# Nanobody design against toxin RelG

The target is toxin RelG from *Flavisolibacter ginsenosidimutans*.

Target sequence: MYKVFVSEKVENEVKKIPIQYAKKIVEKINLLSENPRPYGNNKLSGFDNLYRIRVGIYRIIYTIEDEILTVEVVKVDHRNSAYK

Starting nanobody (both chains are numbered sequentially): QVQLQESGGGLVQPGGSLRLSCSASGSISSIYDMGWYRQALGKQRELVANIDSEGTTYYIDSVKGRFTISRDNAKNMVYLQMNSLKPEDTAVYFCNARVVYPGFLESSKRYWGQGTQVTVSS

The predicted pose of the binder on its target:
Amino acid sequence: MYKVFVSEKVENEVKKIPIQYAKKIVEKINLLSENPRPYGNNKLSGFDNLYRIRVGIYRIIYTIEDEILTVEVVKVDHRNSAYK
Amino acid sequence: QVQLQESGGGLVQPGGSLRLSCSASGSISSIYDMGWYRQALGKQRELVANIDSEGTTYYIDSVKGRFTISRDNAKNMVYLQMNSLKPEDTAVYFCNARVVYPGFLESSKRYWGQGTQVTVSS
Repeated sequence: MYKVFVSEKVENEVKKIPIQYAKKIVEKINLLSENPRPYGNNKLSGFDNLYRIRVGIYRIIYTIEDEILTVEVVKVDHRNSAYK
Repeated sequence: QVQLQESGGGLVQPGGSLRLSCSASGSISSIYDMGWYRQALGKQRELVANIDSEGTTYYIDSVKGRFTISRDNAKNMVYLQMNSLKPEDTAVYFCNARVVYPGFLESSKRYWGQGTQVTVSS
């Protein structure tokens, strides 16, 4: 079982999202505790232990440290903004 | 803001010992875990040892049995006792702390020290 953390920035980002989508995002974040590499995850190249999953029009960017069973959610944004 | 300050690095012979210390100061809500990472020249930073608020420890295999992490929660200190040092332990050692904050979601921020050099040379 992984311990899942979010940054203050992410907490604030999720607060601004309409409640129906925010609930789905929070549910997906919590499920990372049981499986940090769910179906549809992508490891982001060029970054150490950085992963992405999608939730509707949003995506969740997070890190995994398997050795200490820790996940940190570092960003939640619209899917199209991640390819800057 | 939280500041981390490492100390105890230096030059030592193979087989020798060093004790690293790290203090956390500033506006500290709650520290979930503290740890030591290291970065050798030309390599990526790697976890060495970690200790959580309940005292649960982790070590990478290459230091297990030689290194001991400990924590003084009252003083917000973490220590790394490094015994039987080898040349491959040469690196800059960074203290890390994860501070947690209450909120809508449990939020956190990782803080890093500036690093202390450990050099093991024959």

All structures here are computer models, and every effect on binding is predicted from their interfaces rather than measured.

## 1. What does V100I do in CDR3?

The predicted effect is neutral. The nanobody's Val100 rests against the target's Phe5, and isoleucine does the same. Both are branched and hydrophobic, and the extra carbon finds no new partner. The starting design remains the parent sequence.

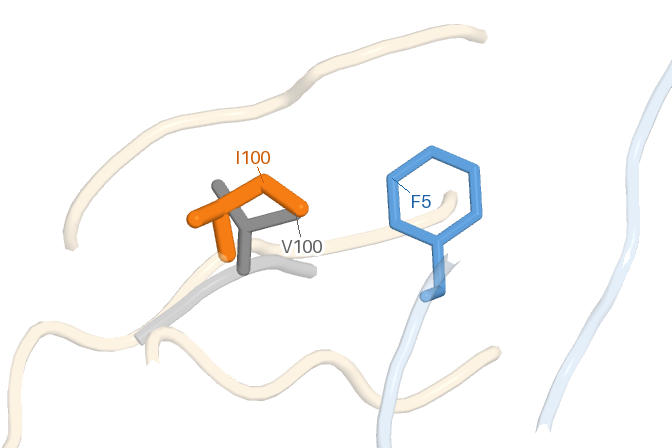
V100I beside the target's Phe5, with the old side chain in gray, the new one in orange and target residues in blue. Here and below, any dashes link polar atoms that lie close in one sampled model; the text goes by what most predictions agree on, which may be fewer bonds.

## 2. How does E106I in CDR3 fare?

This mutation has a positive predicted effect and enters the parent sequence. Glu106 forms a salt bridge with the target's Lys3, whereas Ile106 lies against the target's Phe5 and makes a backbone-to-backbone hydrogen bond with its Val6. Nearby, the nanobody's Ser108 gains a hydrogen bond to target Glu72, while its Leu105 loses a backbone bond to target Glu11.

Isoleucine favors an extended backbone, so it plausibly helps CDR3 pair with the target's strand. That pairing and the hydrophobic contact seem to outweigh the salt bridge.

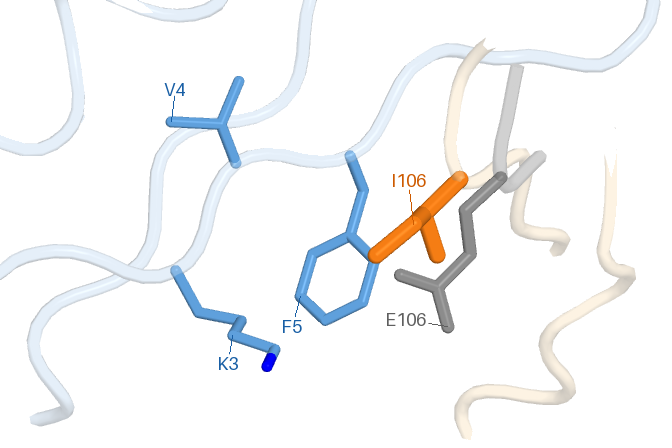
E106I with the target's Lys3, Val4 and Phe5.

## 3. What happens with S107F in CDR3?

The predicted effect is negative, and the parent sequence stands. Ser107 touches the target's Val6 and hydrogen-bonds to its Glu11. Phenylalanine cannot make that side-chain bond, but spreads across target Val6, Ser7, Glu8 and Glu11. The nanobody's Leu105 also reaches target Val14, and its Lys109 forms a salt bridge with target Glu8.

However, the nanobody's Ile106 loses both its Phe5 contact and its backbone bond to Val6, and its Phe104 leaves target Val26. In this sequence, the ring appears to fit at the expense of the surrounding loop.

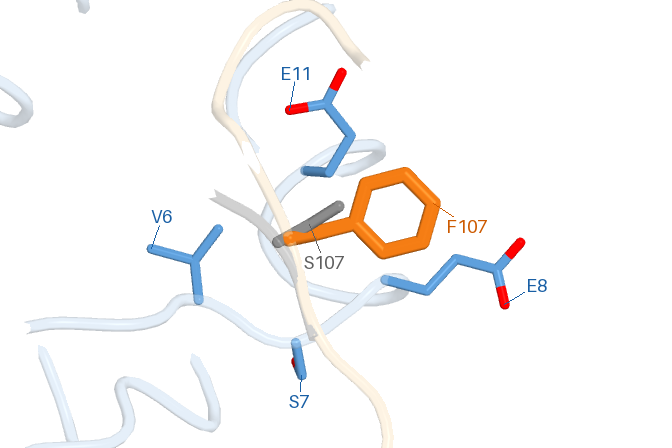
S107F with the target's Val6, Ser7, Glu8 and Glu11.

## 4. Does I28V in CDR1 matter?

It has a negative predicted effect and is dropped. Neither isoleucine nor valine keeps up any contact with the target here, so the contacts do not explain the result. An indirect effect on the shape of CDR1 is possible.

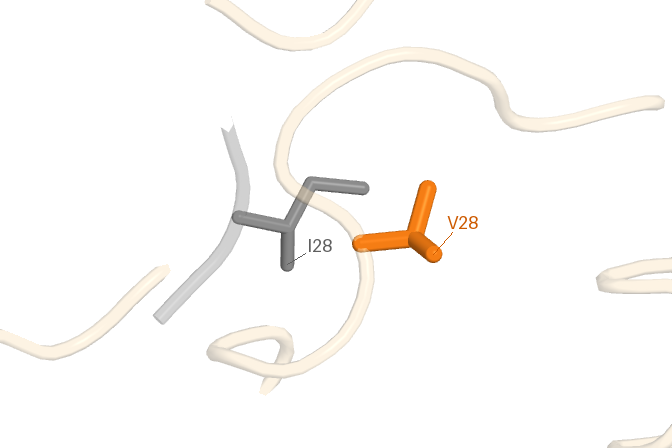
I28V, with no target residue near enough to draw.

## 5. What comes of pairing Y58K with S107F?

Together they have a strongly negative predicted effect, and neither is kept. In the parent sequence, Tyr58 of CDR2 lies against the target's Glu67 and Ile68, while Ser107 of CDR3 meets its Val6 and Glu11. The variant cannot be placed reliably on the target, so its contacts are unknown. S107F is already unfavorable alone, and disturbing a second patch may compound the problem.

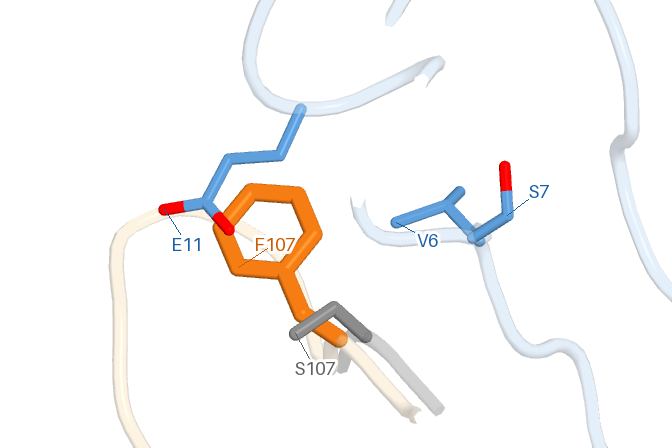
S107F, one mutation of the pair, with the target's Val6, Ser7 and Glu11.

## 6. What is the effect of N50F in CDR2?

The prediction is negative, so Asn50 stays. Both asparagine and phenylalanine touch the target's Ile68. An aromatic ring might seem the better match for isoleucine, but it gains no new partner, and the nanobody's Ser108 loses its hydrogen bond to target Glu72. The added bulk may shift how the nanobody sits.

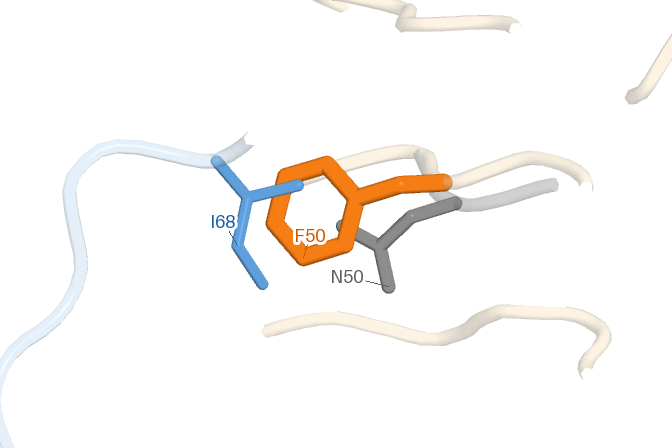
N50F next to the target's Ile68.

## 7. What does Y58K do by itself?

The predicted effect is neutral, leaving the parent sequence unchanged. Lysine keeps tyrosine's contact with the target's Ile68 but loses the one with Glu67, forming no salt bridge despite the opposite charges. In the nanobody's framework, Tyr37 now presses against target Glu65, and Leu47 reaches Glu67 and Ile68. These gains and losses seem to cancel, suggesting that position 58 does not require a ring.

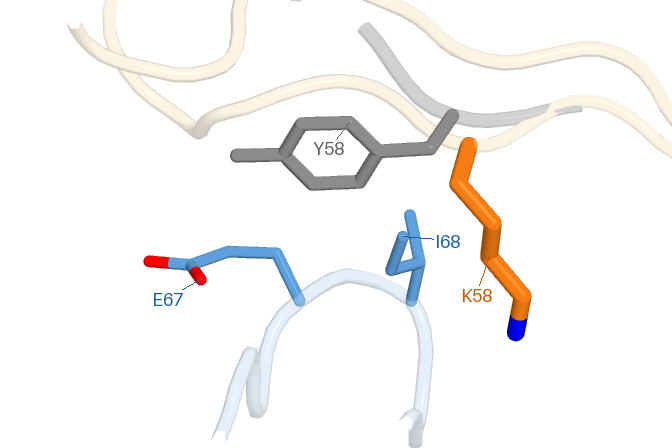
Y58K with the target's Glu67 and Ile68.

## 8. How do Y101K and S107F behave together?

Their predicted effect is positive, and both join the parent sequence. The nanobody's Tyr101 has no lasting contact with the target, but Lys101 forms a salt bridge with target Glu11. Phe107 gives up serine's hydrogen bond to Glu11 and covers target Val6, Glu8 and Glu11. The nanobody's Ser108 adds a backbone-to-backbone hydrogen bond with Glu8, and this time Ile106 keeps its contacts.

One reading is that lysine supplies the polar partner Glu11 loses when serine goes, making the ring acceptable. Y101K is not tested alone, so the gain belongs to the pair.

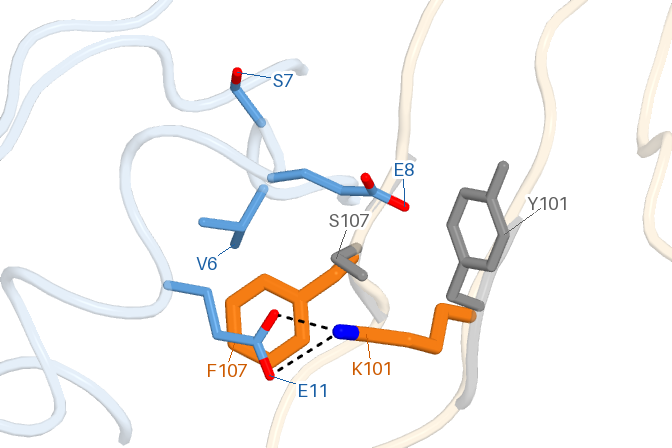
Y101K and S107F with the target's Val6, Ser7, Glu8 and Glu11.

## 9. What follows from F104T and L105A in CDR3?

The predicted effect is strongly negative, and the pair is discarded. In the parent sequence, Phe104 lies against the target's Val14 and Val26, and Leu105 against its Val6, Val26 and Ile29. With threonine and alanine, the model finds no dependable binding position. These small side chains probably leave a hydrophobic patch unfilled, though their separate costs are unknown.

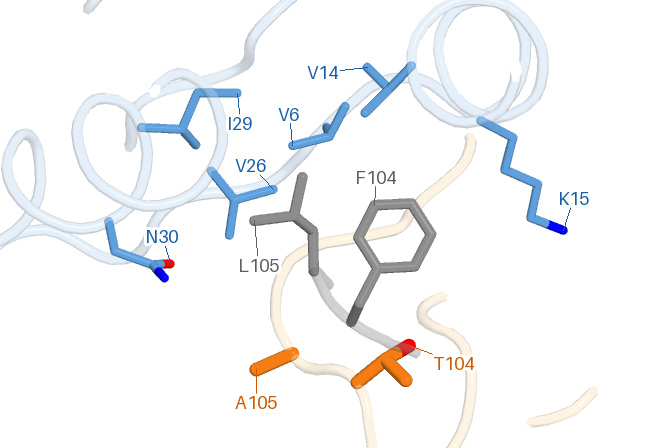
F104T and L105A laid onto the earlier design's pose, with the target's Val6, Val14, Lys15, Val26, Ile29 and Asn30.

## 10. What about Y58F with F107L?

This pair is set aside, with a large negative predicted effect. Phe58 touches the target's Glu67 and Ile68 just as tyrosine does. Leu107 keeps target Val6 and Glu11 but no longer reaches Glu8. The nanobody also loses the salt bridge from Lys101 to Glu11, the backbone bond from Ser108 to Glu8, and the contact between Lys109 and Glu8.

The losses cluster around position 107, which points toward the leucine, but neither mutation is tested separately.

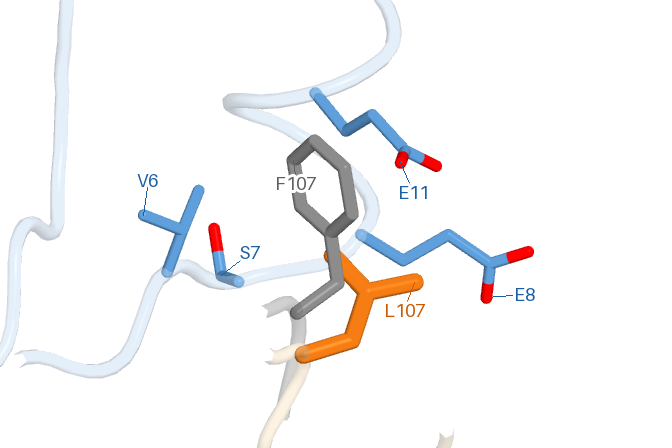
F107L, one mutation of the pair, with the target's Val6, Ser7, Glu8 and Glu11.

## 11. How does F107Y compare?

Here the predicted effect is negative, and Phe107 is retained. Tyrosine still touches the target's Val6 and Glu11 but loses Glu8, while the nanobody's Phe104 comes away from target Val14. The added hydroxyl gains no hydrogen bond to the target and may nudge the ring and its loop out of place.

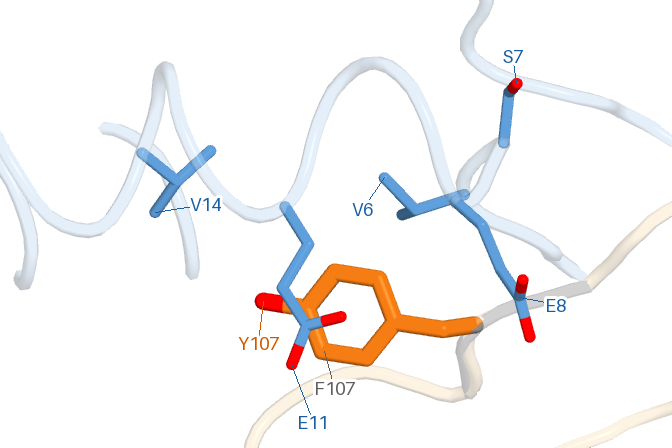
F107Y with the target's Val6, Ser7, Glu8, Glu11 and Val14.

## 12. Does T56S in CDR2 change anything?

Its predicted effect is negligible, and the parent sequence keeps threonine. Neither residue has a persistent contact with the target. Serine preserves the hydroxyl and removes only a methyl group, which apparently matters little here.

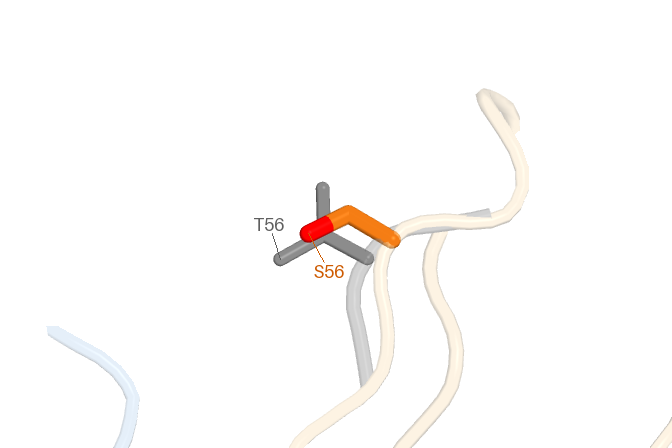
T56S, with no target residue within drawing distance.

## 13. What results from D52P and S108I?

A strongly negative effect is predicted, so neither is adopted. The nanobody's Asp52, in CDR2, makes no regular target contact. Its Ser108, in CDR3, touches the target's Phe5, pairs with the backbone of Val6 and Glu8, and hydrogen-bonds to Glu72.

The variant has no trustworthy modelled placement. Isoleucine removes the hydroxyl and may crowd the backbone pairing, while proline could distort CDR2. This round cannot separate the two.

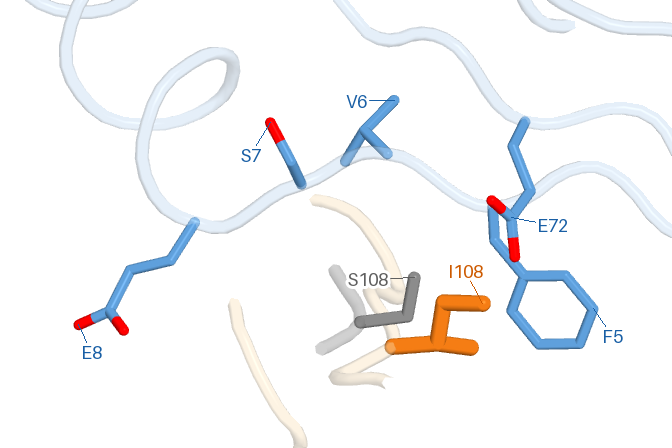
S108I, one mutation of the pair, with the target's Phe5, Val6, Ser7, Glu8 and Glu72.

## 14. How does CDR3 respond to F104V and K109F?

The predicted effect is sharply negative, and the parent sequence is unchanged. Phe104 normally spans the target's Val14 and Val26, and Lys109 lies against its Glu8. The variant's position on the target is too uncertain to read new contacts. Valine may be too short to replace the ring, and phenylalanine removes a positive charge beside an acidic residue. Either or both could be responsible.

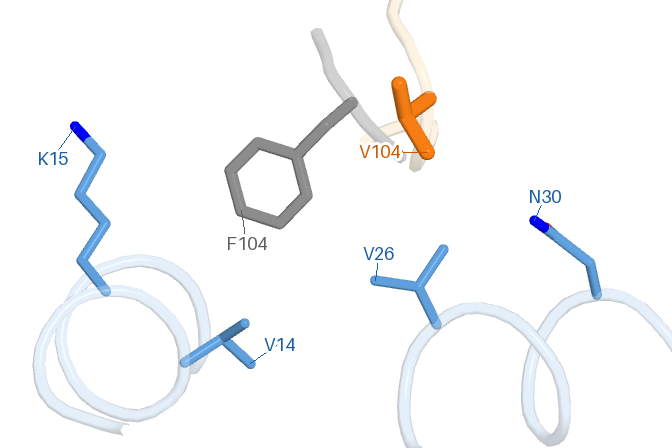
F104V, one mutation of the pair, with the target's Val14, Lys15, Val26 and Asn30.

## 15. What does the isomer swap L105I do?

It has a large negative predicted effect and is not kept. Leucine touches the target's Val6, Val26 and Ile29, while isoleucine misses Ile29. The neighboring nanobody residue, Phe104, also loses both Val14 and Val26 of the target.

Isoleucine is as large and about as hydrophobic as leucine, but branches closer to the backbone. This patch therefore seems to select for shape, with positions 104 and 105 fitting as a unit.

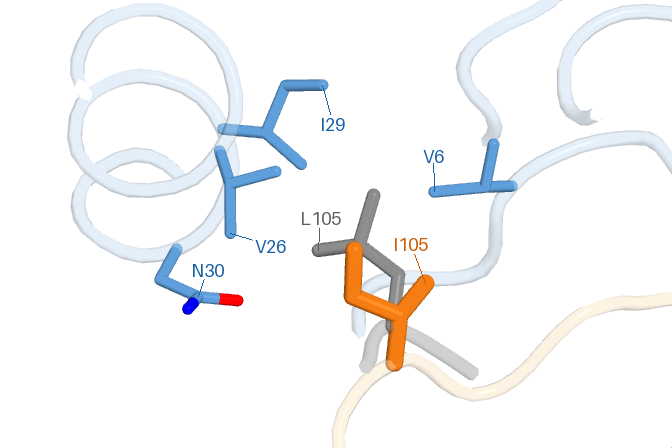
L105I with the target's Val6, Val26, Ile29 and Asn30.

## 16. What happens with S108T?

The predicted effect is again strongly negative, so serine stays. Ser108 sits against the target's Phe5 and hydrogen-bonds to its Val6, Glu8 and Glu72, but the threonine variant yields no reliable model of the complex. Since threonine retains a hydroxyl, its extra methyl is the likely obstacle. A tight space where the backbones meet would also fit the result with isoleucine in round 13.

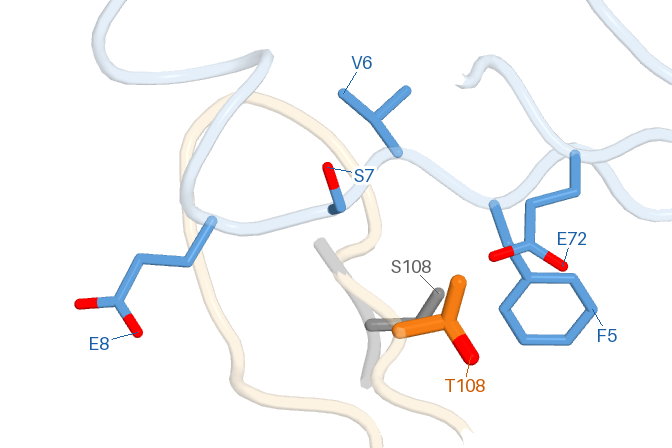
S108T with the target's Phe5, Val6, Ser7, Glu8 and Glu72.

## 17. What does Y58V do in CDR2?

Valine brings a positive predicted effect and becomes part of the parent sequence. It keeps tyrosine's contacts with the target's Glu67 and Ile68. In the nanobody's framework, Tyr37 now presses against target Glu65 and Leu47 meets target Glu67.

A compact side chain may let the framework settle closer. Lysine allows similar framework contacts in round 7 with no net gain, but it loses its own contact with Glu67, which valine preserves.

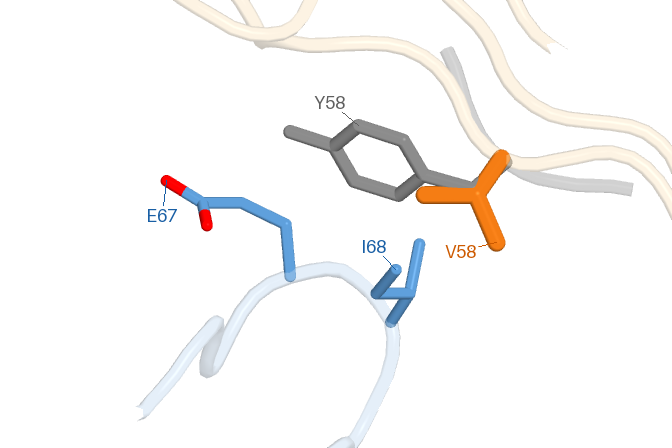
Y58V with the target's Glu67 and Ile68.

## 18. What is the outcome of F104L with L105P?

The pair's predicted effect is strongly negative, and it is not carried forward. Leu104 loses phenylalanine's hold on the target's Val14 and Val26 and finds no stable replacement. Pro105 retains only target Val6, giving up Val26 and Ile29. Both new residues are nonpolar, but their shorter reach and proline's constrained backbone probably keep the loop from filling the patch.

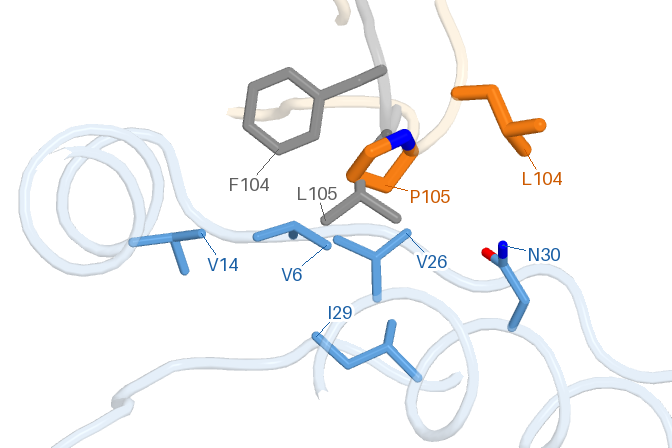
F104L and L105P with the target's Val6, Val14, Val26, Ile29 and Asn30.

## What does this target want from a binder?

The best design carries Y58V, Y101K, E106I and S107F. Its predicted effect relative to the start is strongly positive, and its interface is modelled with confidence.

Final sequence: QVQLQESGGGLVQPGGSLRLSCSASGSISSIYDMGWYRQALGKQRELVANIDSEGTTVYIDSVKGRFTISRDNAKNMVYLQMNSLKPEDTAVYFCNARVVKPGFLIFSKRYWGQGTQVTVSS

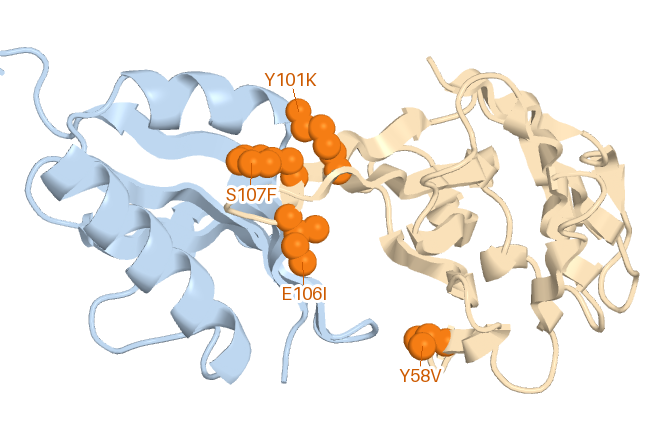
The final complex, with the target in pale blue, the nanobody in pale orange and the side chains that differ from the start as orange spheres.

The predictions favor a CDR3 that pairs with the target's backbone around Val6. At nanobody position 106, they prefer hydrophobic isoleucine against target Phe5 to a glutamate salt bridge. At 108 they favor a small serine, which also bonds to target Glu72. The hydrophobic patch of target Val6, Val14, Val26 and Ile29 is best filled by the nanobody's Phe104 and Leu105, and its Phe107 is favored when accompanied by Lys101, which pairs with target Glu11.

Outside CDR3, the models favor compact valine at 58 against target Glu67 and Ile68, and asparagine over phenylalanine at 50. The nanobody's Arg98 and Arg110 form salt bridges with target Glu65, and Arg98 also with Glu72, although neither is varied here.

The predictions argue against shrinking the 104–105 pair, enlarging residue 108, or introducing Phe107 alone. They also caution against assuming that similar residues are interchangeable, since L105I, S108T, F107Y and even I28V, away from the interface, all reduce predicted binding.